Researcher: The target is a KNR4-like cell wall assembly/cell proliferation coordinating protein from Ruminococcus: MYIPDIPNNNLKPQLEELVYIASKIDTEVSEDDKYSLIFYFNASATEEEIKNLEKEIDTSLPIGYKEFLFFSNGAQLCGHYAEFSNTARVAKINKLKKTPDFPEDYIIIAKIIGDGEILCFSKETGKIIRYYDGREITFDDFYLAFRWLLELIRNSAEEYVDL

The starting design is a 77-residue minibinder: GKPYTPAYKLSKEERKEFYIYSKEFEKEVREYVKDNYPDKEIDDIDVYLYEEDGDKVYELIVYFEDGDRITINFRVR

Co-folded model of the target and the binder:
């Protein structure tokens, strides 16, 4: 399993936990069970890739989300719990996949698998939103949103390994 | 909307089943698209799950690069 270097930033403790969980599953879980727990990481985003995305969506990225991209430019986390798009993909989906009734200032950055729930951020407030069929759960920042996701991943991993 | 189920709410065994069938159906959908829409490029495929009449229904939405989409359903008894 490819694992990018963890940058020295405020997301580092959460990324260390993510990598620890992913590595424990990769080494300790049987191939039969590991199939539904797949982690997939990409090379880190470059400064230019970040700038190109910000230009395409006409806003700055929330700091914690940018820090995540500098670890992995998109990722698949614990099977299909969450799929973060890479920077080029984020630009594309926000141009092509929004319905007319979707909030104009929300930028889609990830999807939660199975129910059409997405993770997005607000251009106006910088907050992170879990969005599903007009319903919203809002996090003040990416660190809180990522903590929630880590708890889902941790709970699932504890069915298979001791953490 | 339909009563879709997020993968993280499935049991351990249901999640394994979901990922196995999702991969099988995605493969079938990609071959169907290759045969029936040879001039289109797939942008993405989303997989949704719901229950209907005691059966699991996998709904796959194919997004094309040109902005078109199609929906294909698979029922598992």
């Amino acid at each position: 399993m490819y694992i990018p270097d963890i940058p020295n930033n405020n997301l580092k403790p959460q990324l260390e936990e993510l990598v620890y969980i992913a590595s424990k599953i990769d080494t300790e879980v049987s191939e039969d069970d590991k199939y539904s727990l797949i982690f997939y990481f990409n090379a880190s985003a470059t400064e230019e890739e970040i700038k190109n995305l910000e230009k395409e969506i006409d806003t700055s990225l929330p700091i914690g989300y940018k820090e995540f991209l500098f670890f992995s430019n998109g990722a698949q986390l614990c099977g299909h719990y969450a799929e973060f798009s890479n920077t080029a993909r984020v630009a594309k989906i926000n141009k092509l996949k929004k319905t007319p009734d979707f909030p104009e200032d929300y930028i889609i950055i990830a999807k939660i698998i199975g129910d059409g729930e997405i993770l997005c951020f607000s251009k106006e407030t910088g907050k992170i939103i879990r969005y599903y069929d007009g319903r919203e759960i809002t996090f003040d920042d990416f660190y809180l949103a990522f903590r929630w996701l880590l708890e889902l991943i941790r709970n699932s991993a504890e069915e298979y390994v001791d953490l | 909307g339909k009563p879709y189920t997020p993968a993280y709410k499935l049991s351990k065994e249901e999640r394994k089943e979901f990922y196995i069938y999702s991969k099988e159906f995605e493969k079938e959908v990609r071959e169907y698209v290759k045969d029936n829409y040879p001039d289109k490029e797939i942008d993405d495929i989303d997989v949704y799950l719901y229950e209907e009449d005691g059966d699991k229904v996998y709904e796959l939405i194919v997004y094309f690069e040109d902005g078109d989409r199609i929906t294909i359903n698979f029922r598992v008894r």

How does it sit?

Modeller: Its opening loop lies along the target's Tyr81, Ile113 and Asp115, and its helix meets Tyr35, His80 and Tyr160. Further along, the binder's acidic Asp43, Asp44, Asp46 and Glu65 face a basic target patch of Arg89, Lys92, Lys97 and Lys111. All structures and outcomes here are computed, not measured in an assay. Each step is compared with the parent sequence, the best design so far.

Researcher: How does Ile20Leu in the binder alter the interaction?

Modeller: It leaves the predicted interaction about the same. Either side chain rests against the target's Tyr35 from the helix, so these similar hydrophobic residues seem interchangeable. The parent sequence stays.

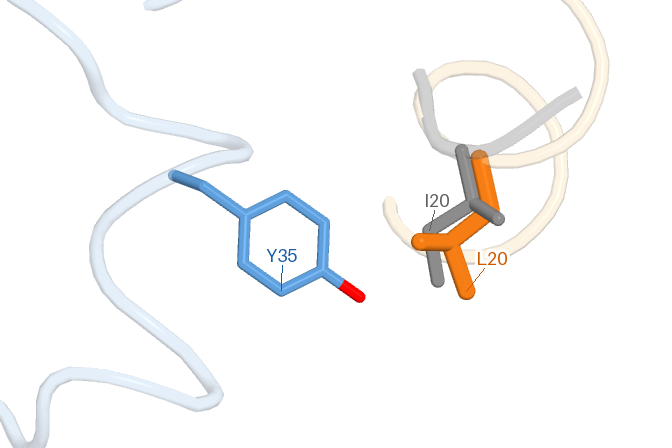
Ile20Leu beside the target's Tyr35, with the old side chain gray, the new one orange and target residues blue. Each close-up shows one of several predicted models, with close polar atoms joined by dashes; some don't hold up in repeat predictions, and the text doesn't count them.

Researcher: Does Ala7Trp strengthen the binder's hold?

Modeller: Yes, predicted binding is far stronger. This loop position keeps its backbone hydrogen bond to the target's Ile113, but the indole now reaches Ser36, Gly79, His80 and Tyr81 and hydrogen-bonds to Ser36's backbone. It probably fills space that alanine leaves empty, outweighing some contacts lost by the binder's Tyr8. Trp7 joins the parent sequence.

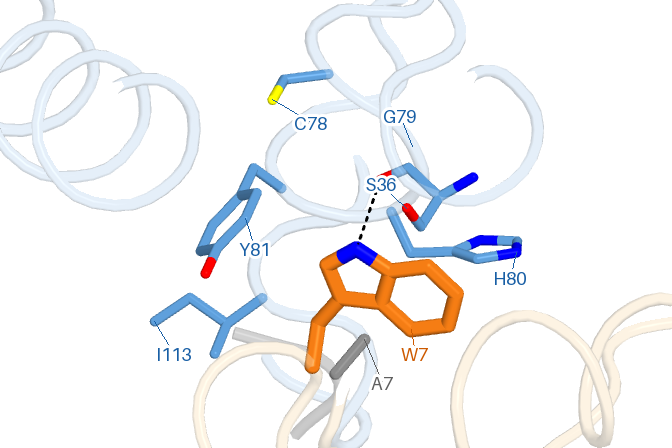
Ala7Trp with the target's Ser36, Gly79, His80, Tyr81 and Ile113.

Researcher: Suppose Tyr4Phe, Phe18Tyr and Glu65Ala go in together. What happens?

Modeller: Binding would probably weaken. The rings at loop position 4 and helix position 18 still meet the target's Asp115 and His80 respectively, but Ala65, in a loop, cannot keep the salt bridge to Lys92. That is a plausible cause, though no mutation is isolated. None is kept.

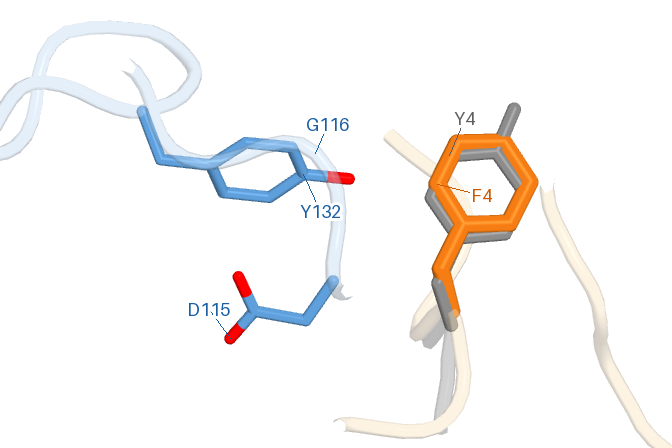
Tyr4Phe near the target's Asp115, Gly116 and Tyr132.

Researcher: What does Lys2Ser do to the interaction?

Modeller: The predicted interaction is enhanced. Near the start of the loop, lysine offers a backbone hydrogen bond to the target's Tyr132. Serine instead nestles against Tyr132 and Asp115, bonding to Asp115's backbone, and the binder's Pro3 also reaches Tyr132. Shedding the long, charged side chain may help the loop settle. Ser2 is carried forward.

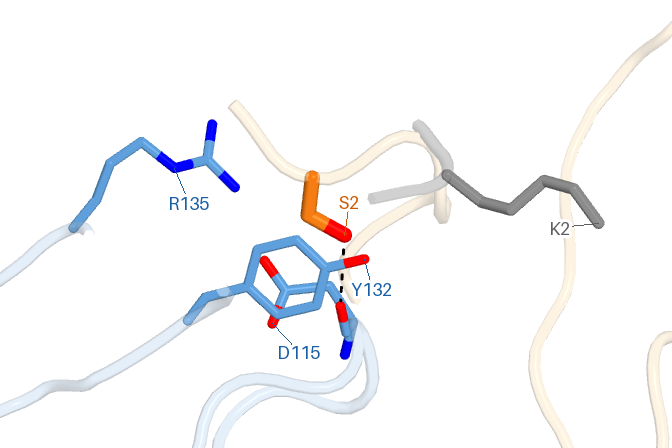
Lys2Ser near the target's Asp115, Tyr132 and Arg135, with the old binder laid onto the new pose.

Researcher: Do Ile20Trp, Leu60Phe and Gly67Val together tighten the hold?

Modeller: Yes, they strengthen predicted binding. Position 20 in the helix and position 60 in the second strand have no consistent target contact before or after. In the third strand, Val67 sits against the target's Leu96, which glycine only grazes, and the binder's Tyr63 and Arg69 also engage Leu96. Covering that hydrophobic side chain may help, but the credit cannot be divided. All three enter the parent sequence.

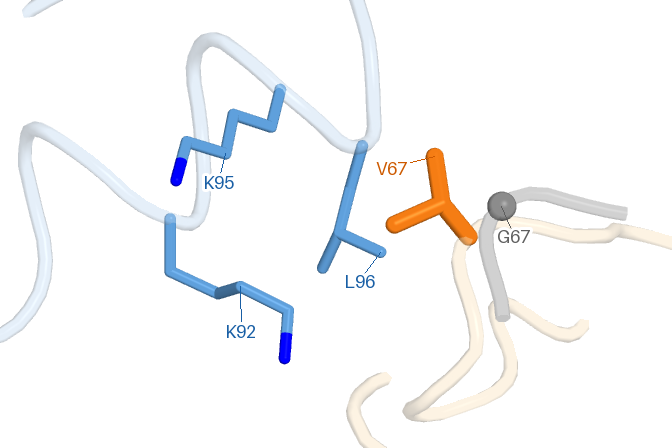
Gly67Val beside the target's Lys92, Lys95 and Leu96.

Researcher: And if Arg15Lys is introduced?

Modeller: Probably little change in binding. From the helix, arginine hydrogen-bonds to the target's Tyr81 and Ser156 and pairs with Glu159, whereas lysine makes only glancing contacts. Those losses do not explain the level result. Arg15 stays.

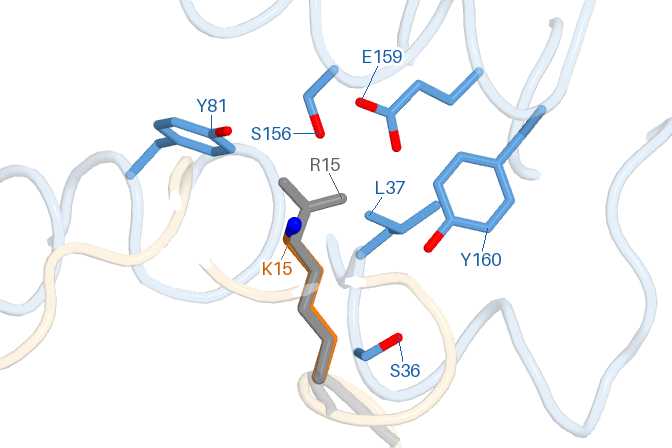
Arg15Lys with the target's Tyr81, Ser156, Glu159 and Tyr160.

Researcher: How does Phe18Arg affect the interaction?

Modeller: The predicted interaction is greatly diminished. Phenylalanine lies against the target's His80, while arginine leaves it and only brushes Asp115. The binder's Val67 also loses the target's Leu96. A flexible, charged chain seems a poor substitute for a flat hydrophobic ring on this helix face, so Phe18 remains.

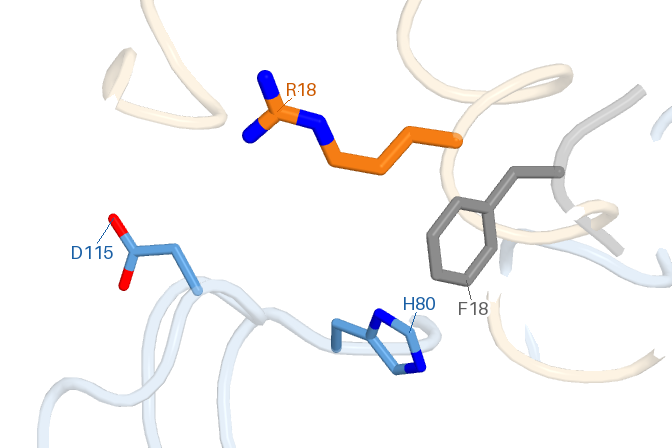
Phe18Arg near the target's His80 and Asp115.

Researcher: Does Asp44Pro make the binder hold more firmly?

Modeller: No, predicted binding gets weaker. This first-strand position gives up its salt bridge to the target's Lys97, as does the binder's Asp46. Proline has no charge and no backbone NH, so it may both remove an attraction and distort the strand. It is dropped.

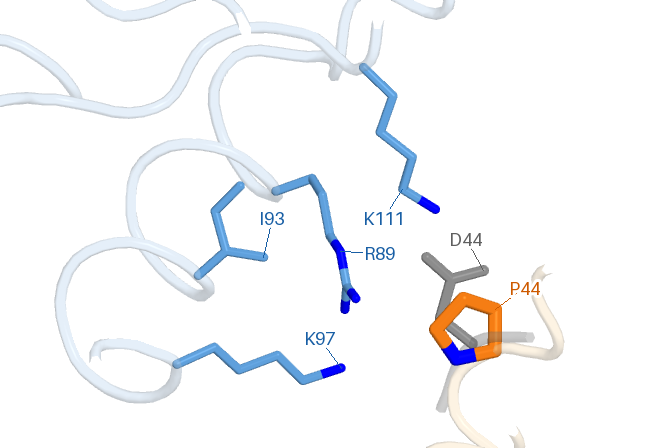
Asp44Pro facing the target's Arg89, Lys97 and Lys111.

Researcher: What would happen with Ser2Ile?

Modeller: Predicted binding hardly moves. Isoleucine loses serine's contacts with the target's Asp115 and makes a backbone hydrogen bond to Tyr132, as lysine does. Serine's hydroxyl therefore looks dispensable, and the earlier gain may owe more to removing lysine. Ser2 stays.

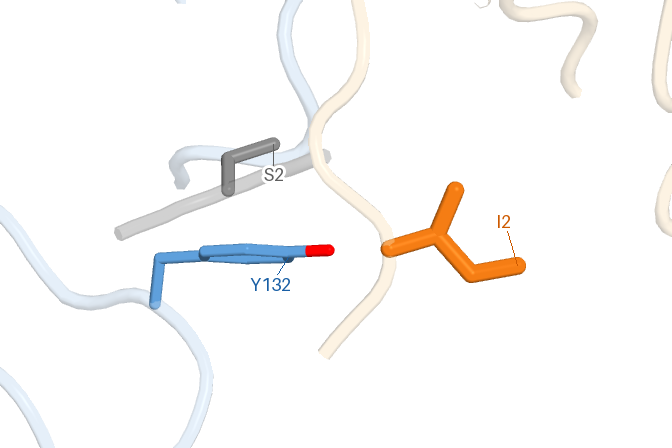
Ser2Ile beside the target's Tyr132, with the old binder laid onto the new pose.

Researcher: How does Lys16Tyr change the interaction?

Modeller: It is essentially unaltered in the prediction. This helix position still touches the target's Asp32 and bonds to Ser36 through its own backbone. The salt bridge to Asp33 goes, suggesting that it contributes little. The parent sequence keeps Lys16.

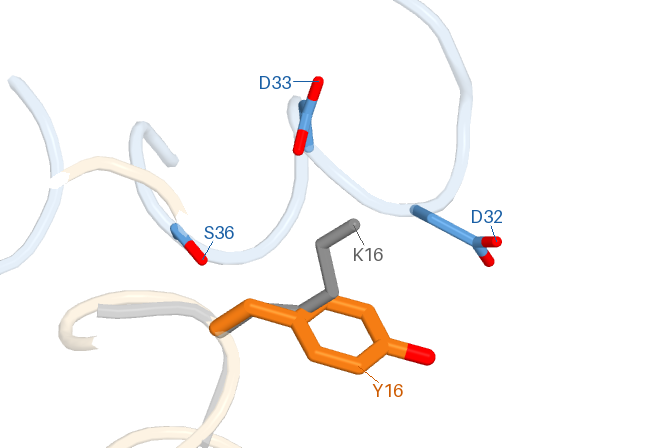
Lys16Tyr with the target's Asp32, Asp33 and Ser36.

Researcher: Does Tyr8Met strengthen binding?

Modeller: No, predicted binding stays roughly where it is. In the opening loop, tyrosine touches the target's Tyr81, while flexible methionine also reaches Ile113 and Leu152. A ring seems unnecessary here, yet the extra hydrophobic contact brings no clear gain. Tyr8 remains.

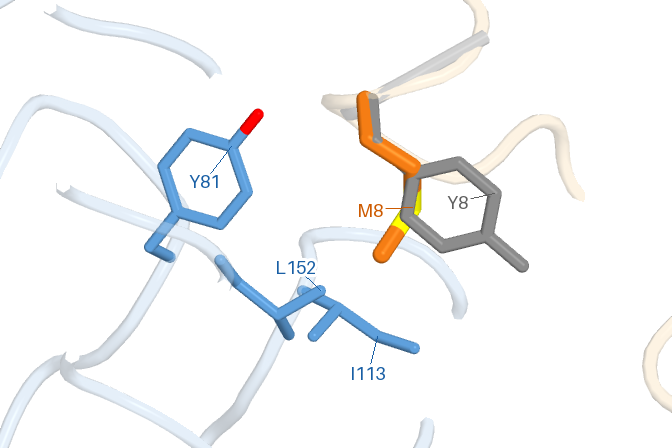
Tyr8Met against the target's Tyr81, Ile113 and Leu152.

Researcher: Suppose we combine Tyr4Lys, Asp43Ile and Tyr63Gln.

Modeller: Binding would probably weaken sharply. Lys4 still meets the target's Asp115, but Ile43, in the first strand, forfeits the salt bridges to Arg89 and Lys92. Gln63, in the second, keeps Leu96 but loses Lys97. The binder's Ser2 also loses its contacts. Lost charge pairing and lost aromatic surface could both contribute, and the set is discarded.

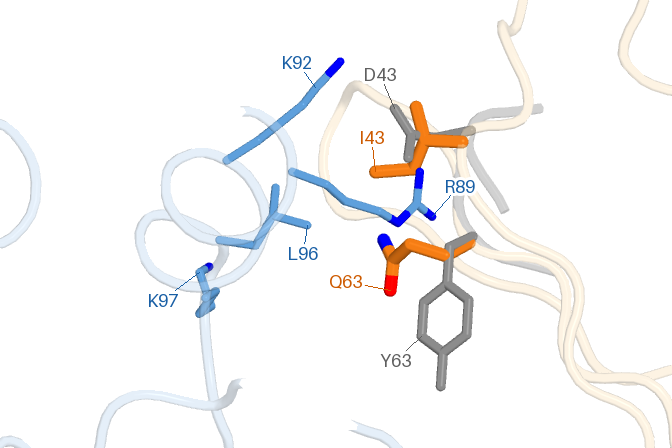
Asp43Ile and Tyr63Gln with the target's Arg89, Lys92, Leu96 and Lys97.

Researcher: What is the effect of Gly1Trp?

Modeller: The predicted interaction is about the same. Glycine only skims the target's Tyr132 and Arg135. Tryptophan spreads over those and Glu117, Glu136 and Ile137, with hydrogen bonds to Glu117 and Arg135. The contacts do not explain the lack of gain, though a chain end may be too mobile to profit. Gly1 stays.

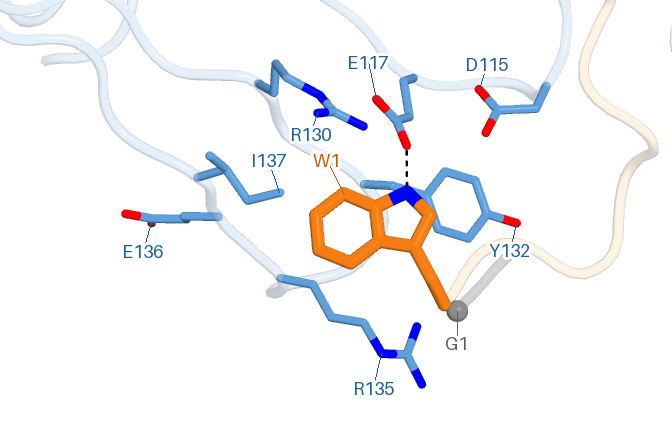
Gly1Trp with the target's Glu117, Tyr132, Arg135, Glu136 and Ile137.

Researcher: Do Trp7Ile, Tyr8Trp and Arg15Lys together improve the hold?

Modeller: No, predicted binding is much weaker. Ile7 touches only the target's Gly114, losing tryptophan's ring contacts and the backbone bond to Ile113. Trp8 adds Ile113, Asp115 and Leu152, while Lys15 keeps the bonds to Tyr81 and Ser156 but loses Glu159. Since Arg15Lys alone changes little, suspicion falls on the loop mutations, especially at position 7. None is adopted.

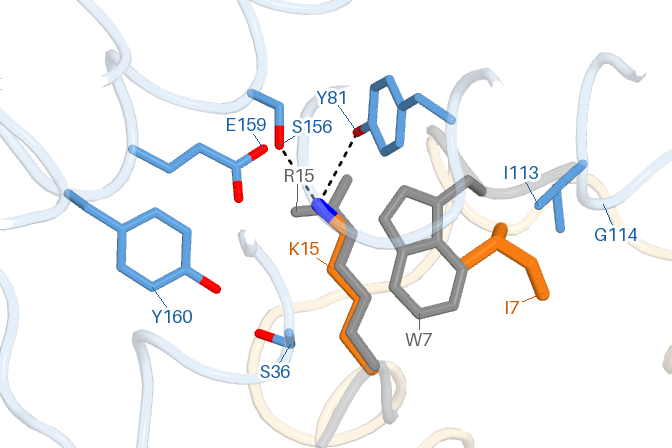
Trp7Ile and Arg15Lys with the target's Ser36, Tyr81, Ile113, Gly114, Ser156 and Glu159.

Researcher: What if Glu65Tyr is introduced?

Modeller: Binding would probably weaken. Glutamate holds the target's Lys92 by a salt bridge and a backbone hydrogen bond, whereas tyrosine merely grazes Leu96. Together with the earlier set containing Glu65Ala, this suggests that the loop benefits from a negative charge here. Glu65 is retained.

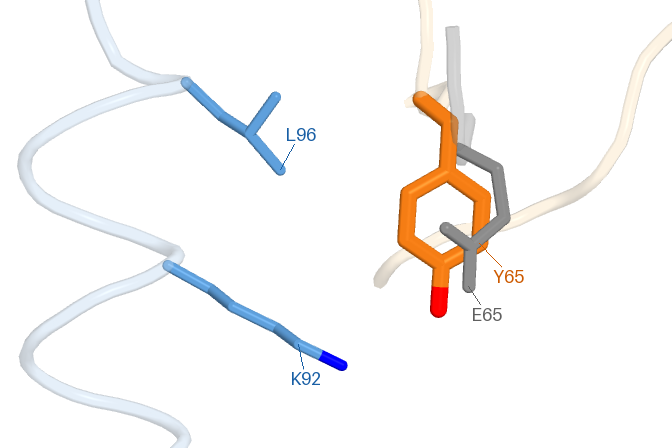
Glu65Tyr near the target's Lys92 and Leu96.

Researcher: How do Lys12Leu, Asp44Ser and Tyr48Lys together alter the interaction?

Modeller: The predicted interaction is severely diminished. In the helix, Leu12 trades the target's Glu159 for Asp33 and Leu37 while keeping Tyr160. In the first strand, Ser44 loses the Lys97 salt bridge, and Lys48 touches only Gly116, where tyrosine covers Gly114 through Gly116. Several regions change at once, so no single mutation can be blamed. The parent sequence stands.

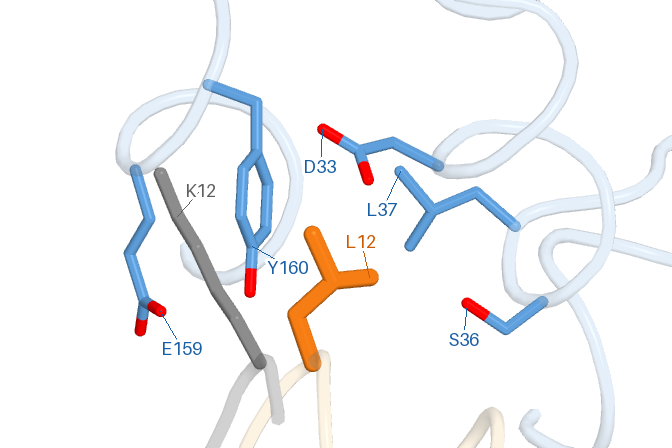
Lys12Leu with the target's Asp33, Leu37, Glu159 and Tyr160.

Researcher: Does Trp7Leu strengthen the hold?

Modeller: No, predicted binding falls. Leucine keeps the backbone bond to the target's Ile113 and still meets His80 and Tyr81, but no longer reaches Ser36. The indole's breadth probably matters more than its hydrogen bond to Ser36, which also disappears in the roughly neutral Arg15Lys and Lys16Tyr steps. Trp7 stays.

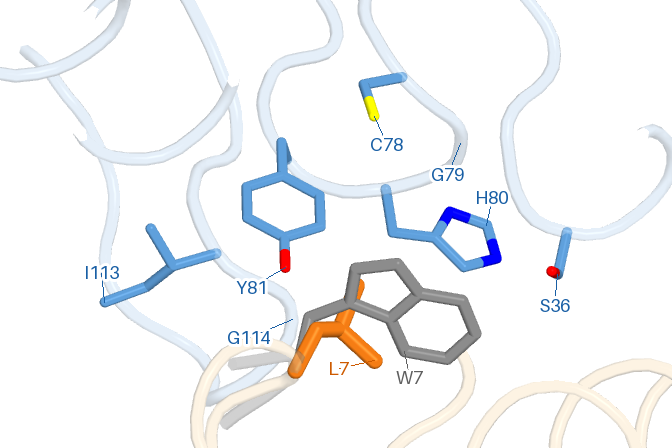
Trp7Leu with the target's Ser36, His80, Tyr81, Ile113 and Gly114.

Researcher: What would Asp43Tyr do?

Modeller: It would probably weaken binding. Tyrosine hydrogen-bonds to the target's Arg89 and lies across Lys92, Ile93 and Leu96, but aspartate's salt bridges to Arg89 and Lys92 are gone. The binder's Tyr63 also loses the target's Leu96. Charge seems more useful than bulk on this part of the strand, so Asp43 remains.

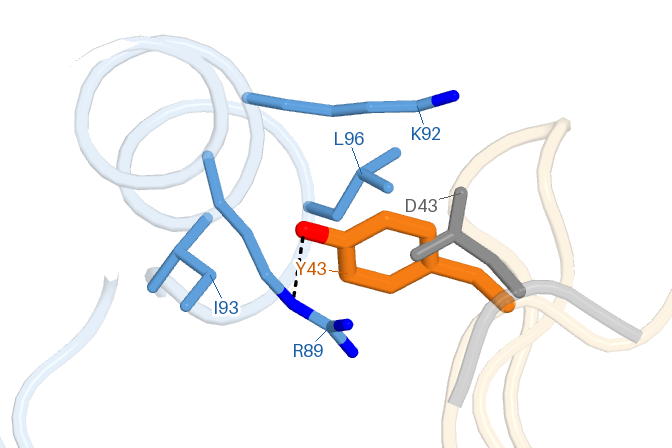
Asp43Tyr with the target's Arg89, Lys92, Ile93 and Leu96.

Researcher: Which design comes out best overall?

Modeller: The one carrying Lys2Ser, Ala7Trp, Ile20Trp, Leu60Phe and Gly67Val. It has a confidently modelled interface and is predicted to bind far better than the start: GSPYTPWYKLSKEERKEFYWYSKEFEKEVREYVKDNYPDKEIDDIDVYLYEEDGDKVYEFIVYFEDVDRITINFRVR

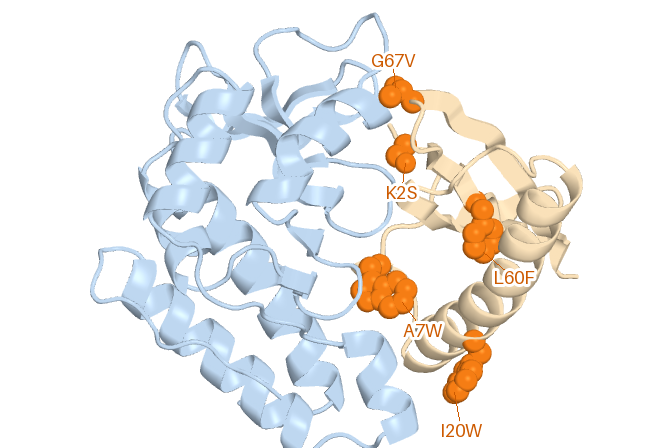
The whole final complex, with the target pale blue, the binder pale orange and side chains that differ from the start as orange spheres.

Researcher: So what does this target want from a binder?

Modeller: The predictions favor tryptophan at binder position 7, spanning the target's Ser36, His80 and Tyr81 while its backbone pairs with Ile113, and phenylalanine at 18 against His80. They favor acidic residues at 43, 44 and 65, facing the target's Arg89, Lys92 and Lys97. Valine at 67 and tyrosine at 63 beside the target's Leu96, and tyrosine at 48 over its Gly114 to Gly116, look useful too, though that evidence comes only from combined mutations.

Binder position 2 does better with serine or isoleucine than with lysine. Positions 1, 8, 15 and 16 tolerate the single replacements tried, and added contacts there bring no clear gain. The predictions argue against shrinking Trp7, putting arginine at 18 or proline at 44, and trading the acids at 43 and 65 for bulky neutral side chains.